Researcher: We are looking at a 67-residue minibinder against a bacterial phosphoglycerate kinase; the sequence may cover only one domain of it. These are the starting sequences.
Target: MGLDMYVYSTRSKKPVEEIHKVKMTNELCYWRKHPNLHGWMEELYRERGGEESFNCVYIELFEEDVVNLEKAINEEILPETRGFFFGQSDGEEKQYDLEQVAKMKVQLSKGRRLFYTSWW
Starting binder: QNSSYYEEEIRAYVRFYRAMFQRARERGLSPPGVDPERVMNEFLANPFDPEAQRAFYELKTAYLRLA

A model of the two together, with the target as the first chain:
Amino acid sequence: MGLDMYVYSTRSKKPVEEIHKVKMTNELCYWRKHPNLHGWMEELYRERGGEESFNCVYIELFEEDVVNLEKAINEEILPETRGFFFGQSDGEEKQYDLEQVAKMKVQLSKGRRLFYTSWW
Amino acid sequence: QNSSYYEEEIRAYVRFYRAMFQRARERGLSPPGVDPERVMNEFLANPFDPEAQRAFYELKTAYLRLA
């Protein structure tokens, strides 16, 4: 039980409001219980006007978002985030997170779309 | 961590999945042989109990597989 986090890569043309209907077959990234990364994603969702619980929903990651995420990881300014189900970011994730970001950049360069989702 | 500190979060979590399960059941999607209200109420009463957590996880997973 607890926070699972994903980035999927897809060629789907569906708008983000319908992306939940797409069968995601290419799991690009996975994290378990990395709440500070999840909090960064939720801030992005809220900035785009998201008002629902940030559970079992998708947010699209564009090139600018991936660049901003990389900066936040490098500068170690991912927001301190807590929750009963979220566990704790342990401070050892940086290299792994940067490896995931590198994979995201490759997929975007191939014209694929990226979607973050999570559930707990 | 203090369970009263998380009480509102846990209630919101259960409310979220209760609504999801209800929407699935309205579409005729329900896993057999499980009483979701009993599982959710046991988790609300004992959120740190590993068996209550496992039962809710299994319920949640069963509904998500039906979708």
How does the starting design sit?

Modeller: It lays two helices and a loop over a largely aromatic patch. On helix 1, the binder's Y6, E9 and I10 meet the target's F84, Y13 covers F85 and W120, and F16, Y17 and M20 reach toward N55 and C56. On helix 3, Q53, F56 and Y57 sit against the target's M1, while K60 hydrogen-bonds to the backbone of W120. F43 on helix 2 touches M1 and F85, and F48 in a loop touches F84. Structures and binding outcomes here are all computed; none of them has been measured.

Researcher: Start with Q53→K on helix 3. Q53 rests on the target's M1. Would this mutant bind better or worse than the baseline?

Modeller: Worse than the baseline, by prediction, so Q53 stays. The model cannot place K53 with confidence, so there are no new contacts to read. A plausible reason is that a charged lysine suits the uncharged M1 less well than a neutral glutamine does.

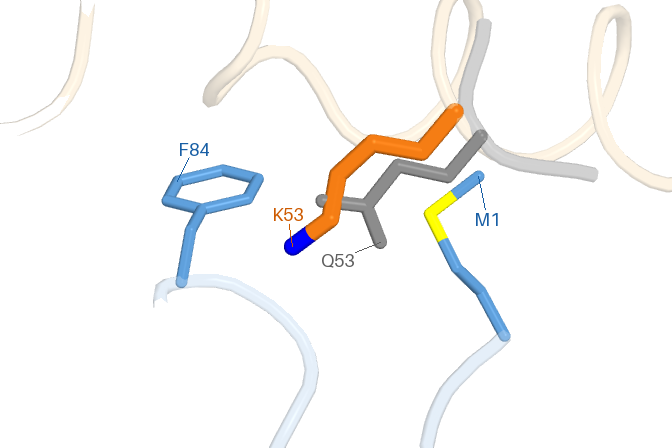
Close-up of Q53→K, old side chain gray and new one orange, with the target's M1 and F84 in blue. Only one of the repeated predictions is pictured each time, with dashes for its possible hydrogen bonds; the discussion ignores those that don't recur across predictions.

Researcher: Next, E9→V on helix 1. E9 packs against the target's G83 and F84, and its side chain hydrogen-bonds to the backbone of F84. Should this mutant be considered a downgrade?

Modeller: Yes, a predicted downgrade; the baseline keeps E9. V9 has no reliable placement. Valine's side chain cannot hydrogen-bond, so losing the link to F84's backbone probably contributes.

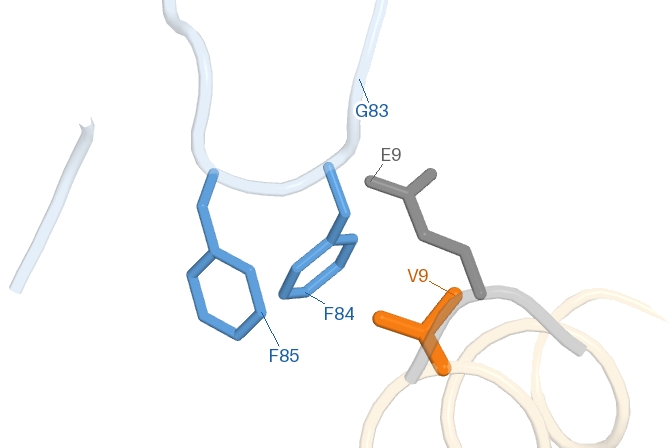
Close-up of E9→V beside the target's G83, F84 and F85.

Researcher: Now a double mutant on helix 3, Y57→E/L64→K. Y57 packs on the target's M1, and L64 has no steady contact. What happens to affinity?

Modeller: Predicted affinity rises, and both mutations enter the baseline. E57 still packs on M1, and K64 now lies against the target's W119. That added contact may help, but the two changes arrive together, so neither can be credited alone.

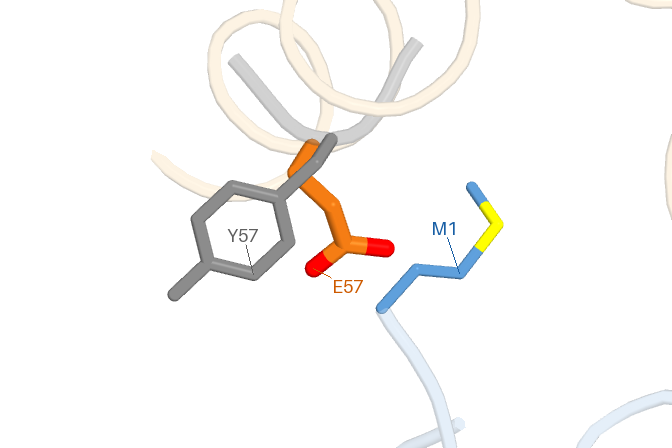
Close-up of Y57→E next to the target's M1.

Researcher: With E57 and K64 in place, take K60→R. K60 packs on the target's W119 and hydrogen-bonds to the backbone of W120. Is binding better after this mutation, or not?

Modeller: Not by prediction; it is worse, and K60 stays. R60 still covers W119, but the hydrogen bond to W120 is gone, and E57 loses its contact with M1. Arginine keeps the positive charge, so charge alone does not seem to be enough here.

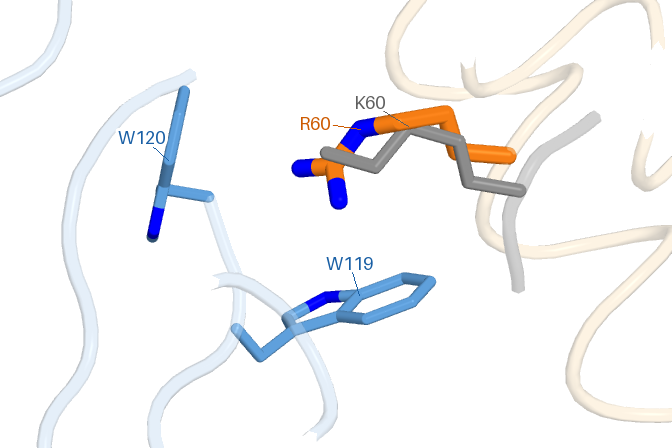
Close-up of K60→R with the target's W119 and W120.

Researcher: Then E9→L/Y17→V, both on helix 1. E9 has the contacts we described, and Y17 hydrogen-bonds to the target's N55 and to the backbone of W120. Would this be a gain or a loss?

Modeller: A loss, and a large one in the predictions. The baseline is unchanged. Neither new side chain has a dependable position. Both replacements are greasy and unable to hydrogen-bond, which likely hurts where the old residues do exactly that, though the pair cannot be split into separate costs.

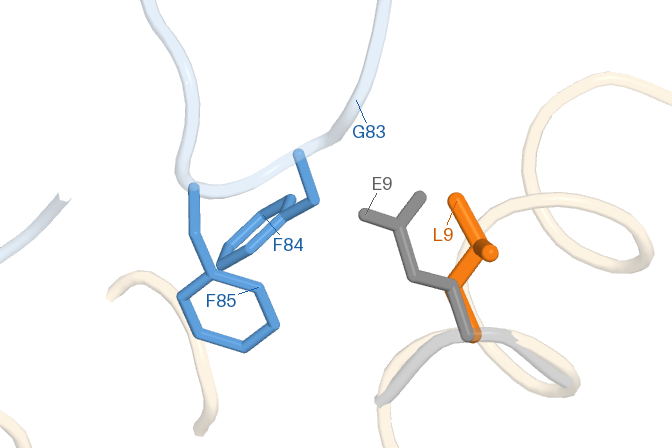
Close-up of E9→L, the variant laid onto the earlier design's pose, with the target's G83, F84 and F85.

Researcher: Back to helix 3 with K60→G/T61→R. K60 holds W119 and the backbone of W120, while T61 only grazes W119. Does the binder bind the target better with these?

Modeller: No, it is predicted to bind far worse, and both original residues stay. The model gives no trustworthy placement for either replacement. Glycine has no side chain with which to replace lysine's contacts, a likely part of the problem; what R61 adds to it is unknown.

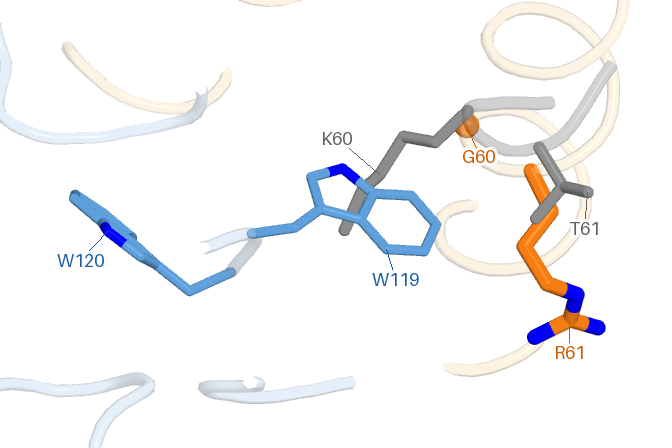
Close-up of K60→G/T61→R near the target's W119 and W120.

Researcher: Consider I10→V/Y17→N. I10 packs on the target's F84, and Y17 makes the hydrogen bonds to N55 and W120. Would this mutant bind better or worse than the baseline?

Modeller: Worse than the baseline, according to the predictions, so I10 and Y17 remain. V10 still packs on F84. N17 loses both hydrogen bonds and only brushes W120, and F56 on the binder comes away from M1. Asparagine is much smaller than tyrosine, so lost reach at 17 may be a factor.

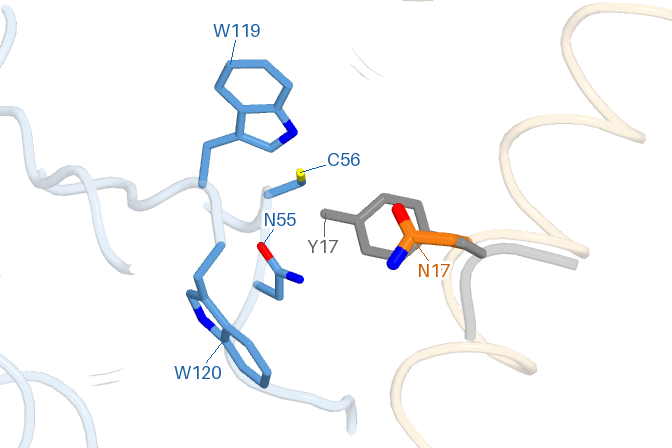
Close-up of Y17→N with the target's N55, C56, W119 and W120.

Researcher: What about Y6→D/Q53→L? The binder's Y6 packs on F84, and Q53 packs on M1. Should we consider this a downgrade?

Modeller: Yes, a steep downgrade in the predictions, and the baseline stands. Neither D6 nor L53 can be placed with confidence. A small, charged aspartate is a poor stand-in for an aromatic ring facing F84, which may explain part of it. Leucine's share stays open.

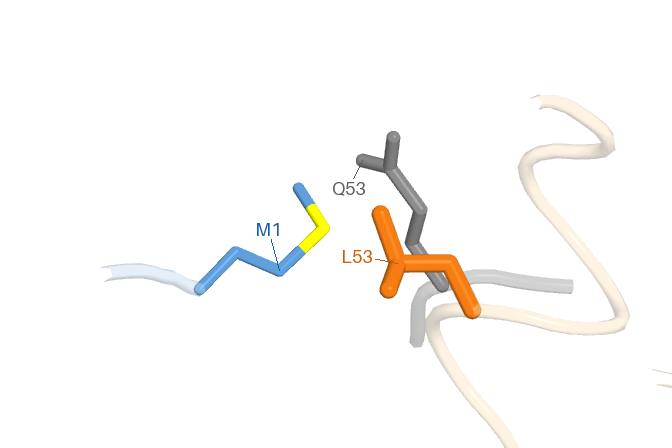
Close-up of Q53→L at the target's M1.

Researcher: A single change on helix 1, then: Y13→N. Y13 packs on the target's F85 and W120 and hydrogen-bonds to the backbone of W120. What happens to affinity?

Modeller: Affinity is predicted to rise, and N13 joins the baseline. It keeps the packing on F85 and the hydrogen bond to W120's backbone but gives up the packing on W120. Around it, Y17 gains C56, M20 gains W119 and F43 gains F84, while K60 leaves W119. Perhaps the smaller side chain lets its neighbors settle closer.

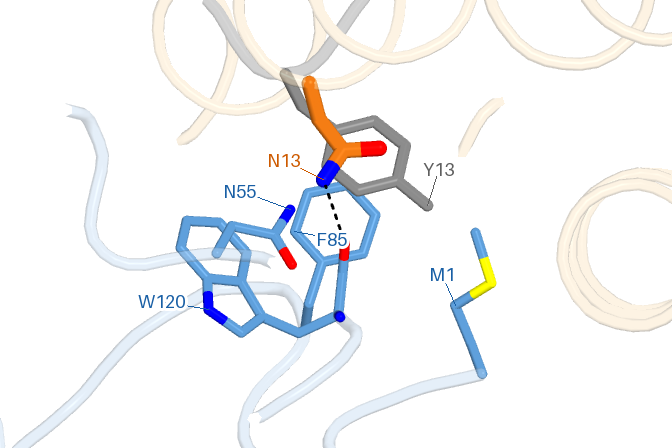
Close-up of Y13→N with the target's M1, N55, F85 and W120.

Researcher: With N13 carried forward, try Y6→L/I10→H. Both old residues pack on the target's F84. Is binding better after this, or not?

Modeller: Not better; the predictions make it far worse, and Y6 and I10 stay. Both new side chains lack a confident position. Leucine has no aromatic ring and histidine is more polar than isoleucine, so either could weaken the match to F84. The pair does not say which matters more.

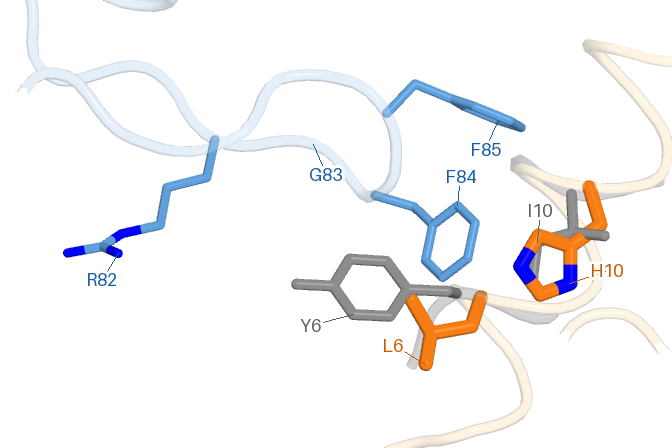
Close-up of Y6→L/I10→H with the target's R82, G83, F84 and F85.

Researcher: Move to the loops with F48→Y/A67→Q. F48 packs on the target's F84, and A67 has no steady contact. Would this be a gain or a loss?

Modeller: A gain, by prediction, and Y48 and Q67 enter the baseline. Y48 keeps the contact with F84, Q67 just grazes W119, and K64 drops a hydrogen bond to the target's own Y6. These contacts do not really explain the improvement; the most one can say is that tyrosine preserves the aromatic ring facing F84.

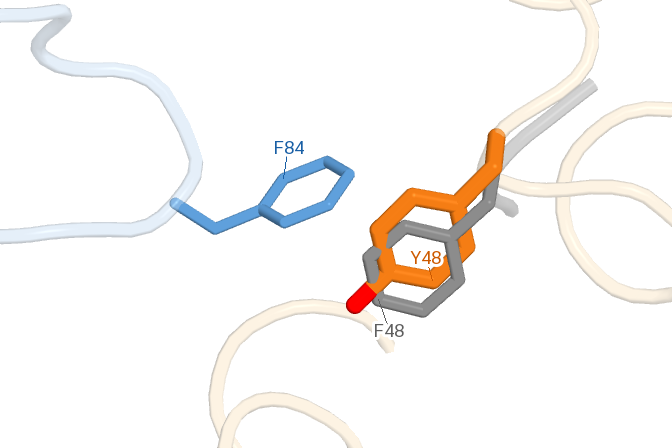
Close-up of F48→Y against the target's F84.

Researcher: From that baseline, Y48→H/E57→Q. Y48 packs on F84. E57 packs on M1, hydrogen-bonds to its backbone and pairs with the target's R32, but lies close to the like-charged D4. Does the binder bind better with these?

Modeller: No, about the same in the predictions, so neither mutation is adopted. H48 still packs on F84. Q57 gives up the salt bridge to R32 and instead hydrogen-bonds to D4 and to the backbone of G2. Relief from the repulsion near D4 may offset the lost salt bridge.

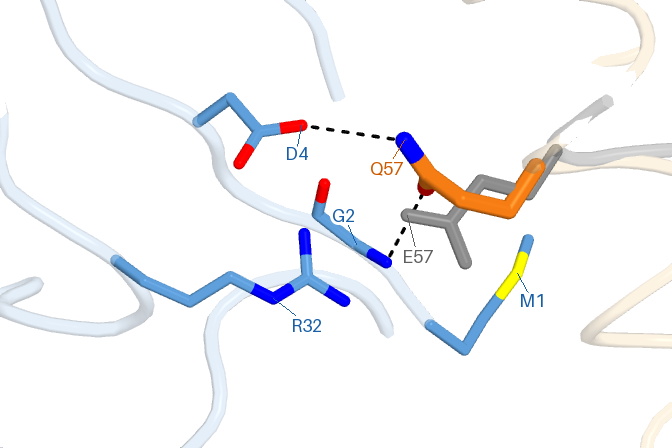
Close-up of E57→Q with the target's M1, G2, D4 and R32.

Researcher: Now F43→E/K64→I. F43 packs on the target's M1, F84 and F85, and K64 packs on the target's Y6 and W119. Would this mutant bind better or worse than the baseline?

Modeller: Far worse than the baseline, the predictions say, so F43 and K64 remain. E43 keeps only M1, and I64 keeps only W119. The whole pose shifts: N13 gains W120, but the binder's Y6 and E9 leave G83 and Y17 leaves W119. A charged glutamate is probably a poor partner for F84 and F85, though the effect of I64 is not separated.

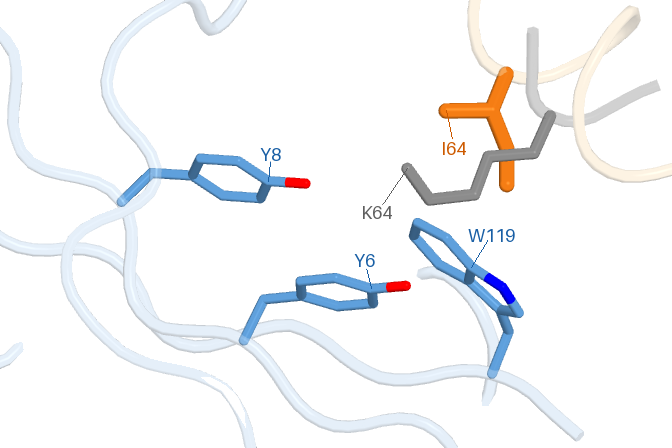
Close-up of K64→I with the target's Y6, Y8 and W119.

Researcher: Consider E9→W/F16→S. E9 packs on G83, F84 and F85 and hydrogen-bonds to F84's backbone; F16 packs on N55 and C56. Is this a downgrade?

Modeller: No, essentially a lateral move by prediction, and the baseline is kept. W9 spreads over G83, F84, F85, F86 and W120, while S16 hydrogen-bonds to N55 but loses C56. The pose shifts, so Y5 gains F84 and N13 gains W120, while Y6 leaves G83, I10 leaves F84 and Y17 loses its bond to N55. The broad aromatic contact of tryptophan may be balancing those losses.

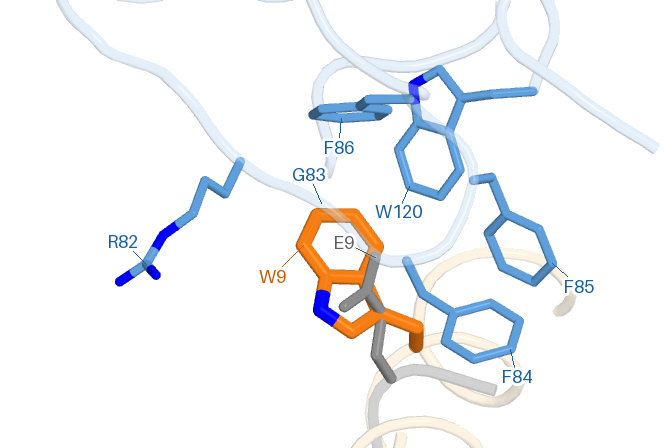
Close-up of E9→W with the target's R82, G83, F84, F85, F86 and W120.

Researcher: Return to K60, this time K60→L. In the current baseline its listed contact is the hydrogen bond to the backbone of W120. What happens to affinity?

Modeller: Predicted affinity falls sharply, and K60 stays. L60 only skims W119. N13 picks up W120 and a hydrogen bond to N55, but F43 loses M1 and K64 loses the target's Y6. Leucine's side chain cannot hydrogen-bond, a likely contributor to the drop.

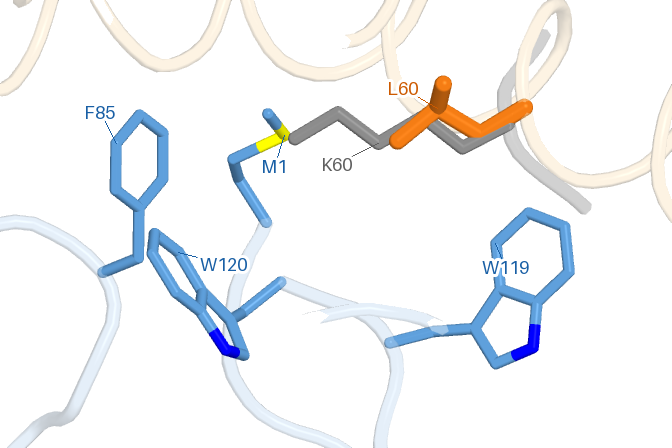
Close-up of K60→L with the target's M1, F85, W119 and W120.

Researcher: And I10→Q alone? I10 packs on the target's F84. Is binding better after it, or not?

Modeller: It is not; the prediction is far worse, and I10 remains. Q10 has no settled placement. As this mutation stands alone, the loss belongs to position 10, where a polar side chain probably suits the greasy face of F84 badly.

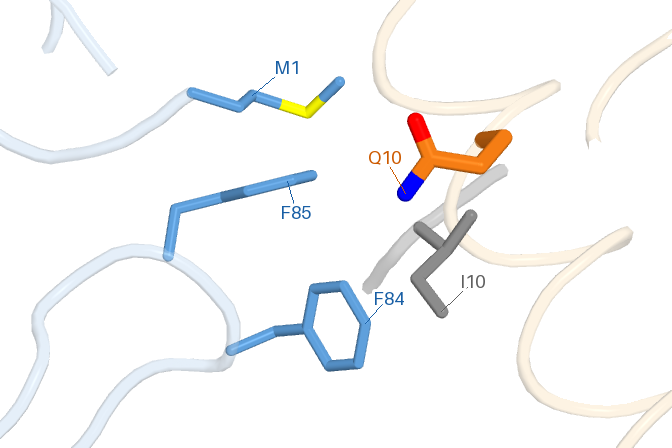
Close-up of I10→Q near the target's M1, F84 and F85.

Researcher: Then E57→R/Q67→T. E57 pairs with R32, sits near D4 and holds M1, while Q67 barely meets W119. Would this be a gain or a loss?

Modeller: A gain in the predictions, and R57 and T67 enter the baseline. R57 reverses the charge pattern: it forms a salt bridge with D4 but now sits near the like-charged R32. It also packs on G2 and W119 and hydrogen-bonds to G2's backbone. T67 has no steady contact. K60 regains W119, while Y17 loses C56 and W119 and M20 loses C56. Arginine's length and charge plausibly help, but T67 is not tested separately.

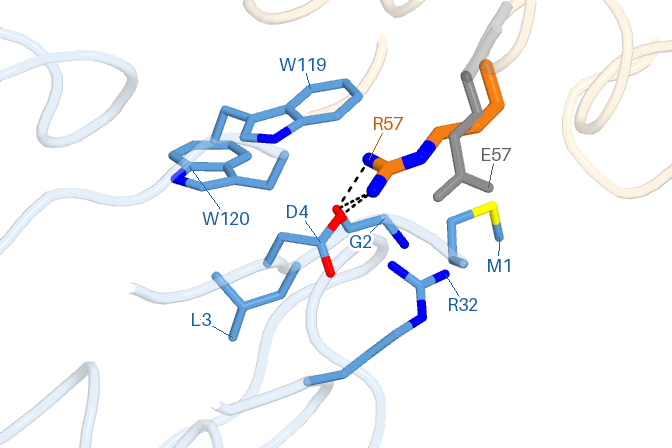
Close-up of E57→R with the target's M1, G2, L3, D4, R32, W119 and W120.

Researcher: With R57 and T67 in place, look at Y6→F/E9→F. Y6 packs on G83 and F84; E9 packs on G83, F84 and F85 and hydrogen-bonds to the backbone of F84. Does the binder bind better with these?

Modeller: No, it is predicted to be far worse, and the baseline is unchanged. Neither phenylalanine can be positioned reliably. F9 cannot make E9's side-chain hydrogen bond, a reasonable partial explanation. Y6→F keeps the ring and removes only the hydroxyl, but its own effect is hidden by the pairing.

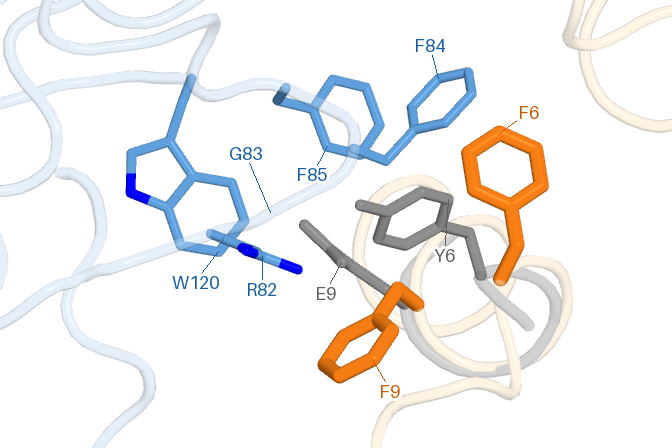
Close-up of Y6→F/E9→F, the variant laid onto the earlier design's pose, with the target's R82, G83, F84, F85 and W120.

Researcher: Finally for these two regions, Y6→R/F43→L. Y6 packs on G83 and F84, and F43 packs on F84 and F85. Would this mutant bind better or worse than the baseline?

Modeller: Far worse than the baseline, as predicted, and neither mutation is kept. Both new side chains lack a credible placement. Each swap removes an aromatic ring that faces target phenylalanines, which may be the shared problem, but the individual costs are unknown.

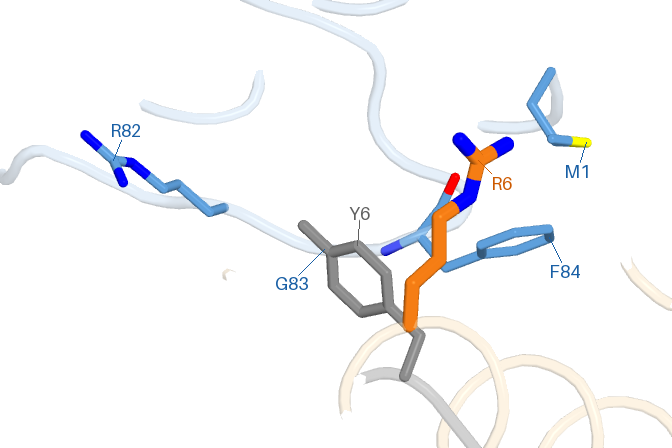
Close-up of Y6→R, the variant laid onto the earlier design's pose, with the target's M1, R82, G83 and F84.

Researcher: Which design is the overall best, then?

Modeller: The baseline carrying N13, Y48, R57, K64 and T67. It is predicted to bind far better than the starting design, with a confidently modelled interface.
Final binder: QNSSYYEEEIRANVRFYRAMFQRARERGLSPPGVDPERVMNEFLANPYDPEAQRAFRELKTAYKRLT

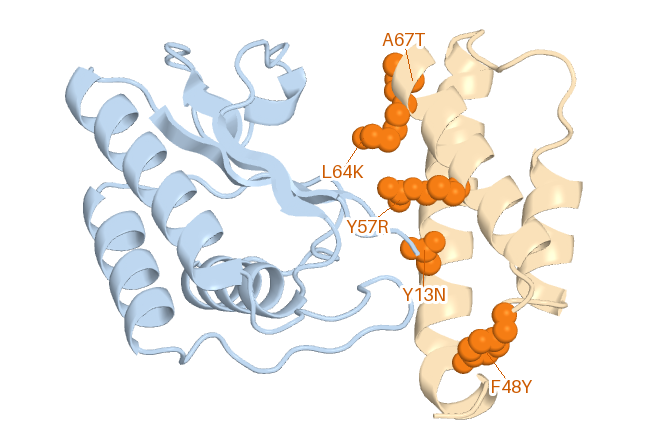
The whole final complex, target pale blue and binder pale orange, with the side chains that differ from the start as orange spheres.

Researcher: What does this target want from a binder?

Modeller: The predictions favor a greasy, largely aromatic contact around the target's F84 and F85, edged with well-placed polar groups. At position 10, they favor isoleucine: glutamine alone is costly, and histidine fails in a pair. Tyrosine at 6 and phenylalanine at 43 look worth keeping, although every replacement there is tested alongside another mutation. At 48, an aromatic ring is a sensible choice, with histidine seemingly tolerated.

Researcher: And the polar positions?

Modeller: Keep glutamate at 9, where its side chain reaches the backbone of F84. Valine alone is worse, and tryptophan only breaks even, in company with F16→S. Keep lysine at 60, beside W119 and W120: arginine and leucine both lose on their own. Asparagine at 13 is the clearest single gain, holding F85 and the backbone of W120 with a smaller side chain. Tyrosine at 17 also looks useful, though its replacements are never isolated.

Researcher: What about the edge near M1?

Modeller: Glutamine at 53 is preferred over lysine. At 57, a long charged side chain seems to suit the neighborhood of D4 and R32, with arginine favored over glutamate, subject to the changes made alongside it. Lysine at 64 fits against W119, with the same caution. What to avoid is charge facing F84 and F85, or a greasy side chain where a hydrogen bond to the target's backbone is lost without new contacts to make up for it.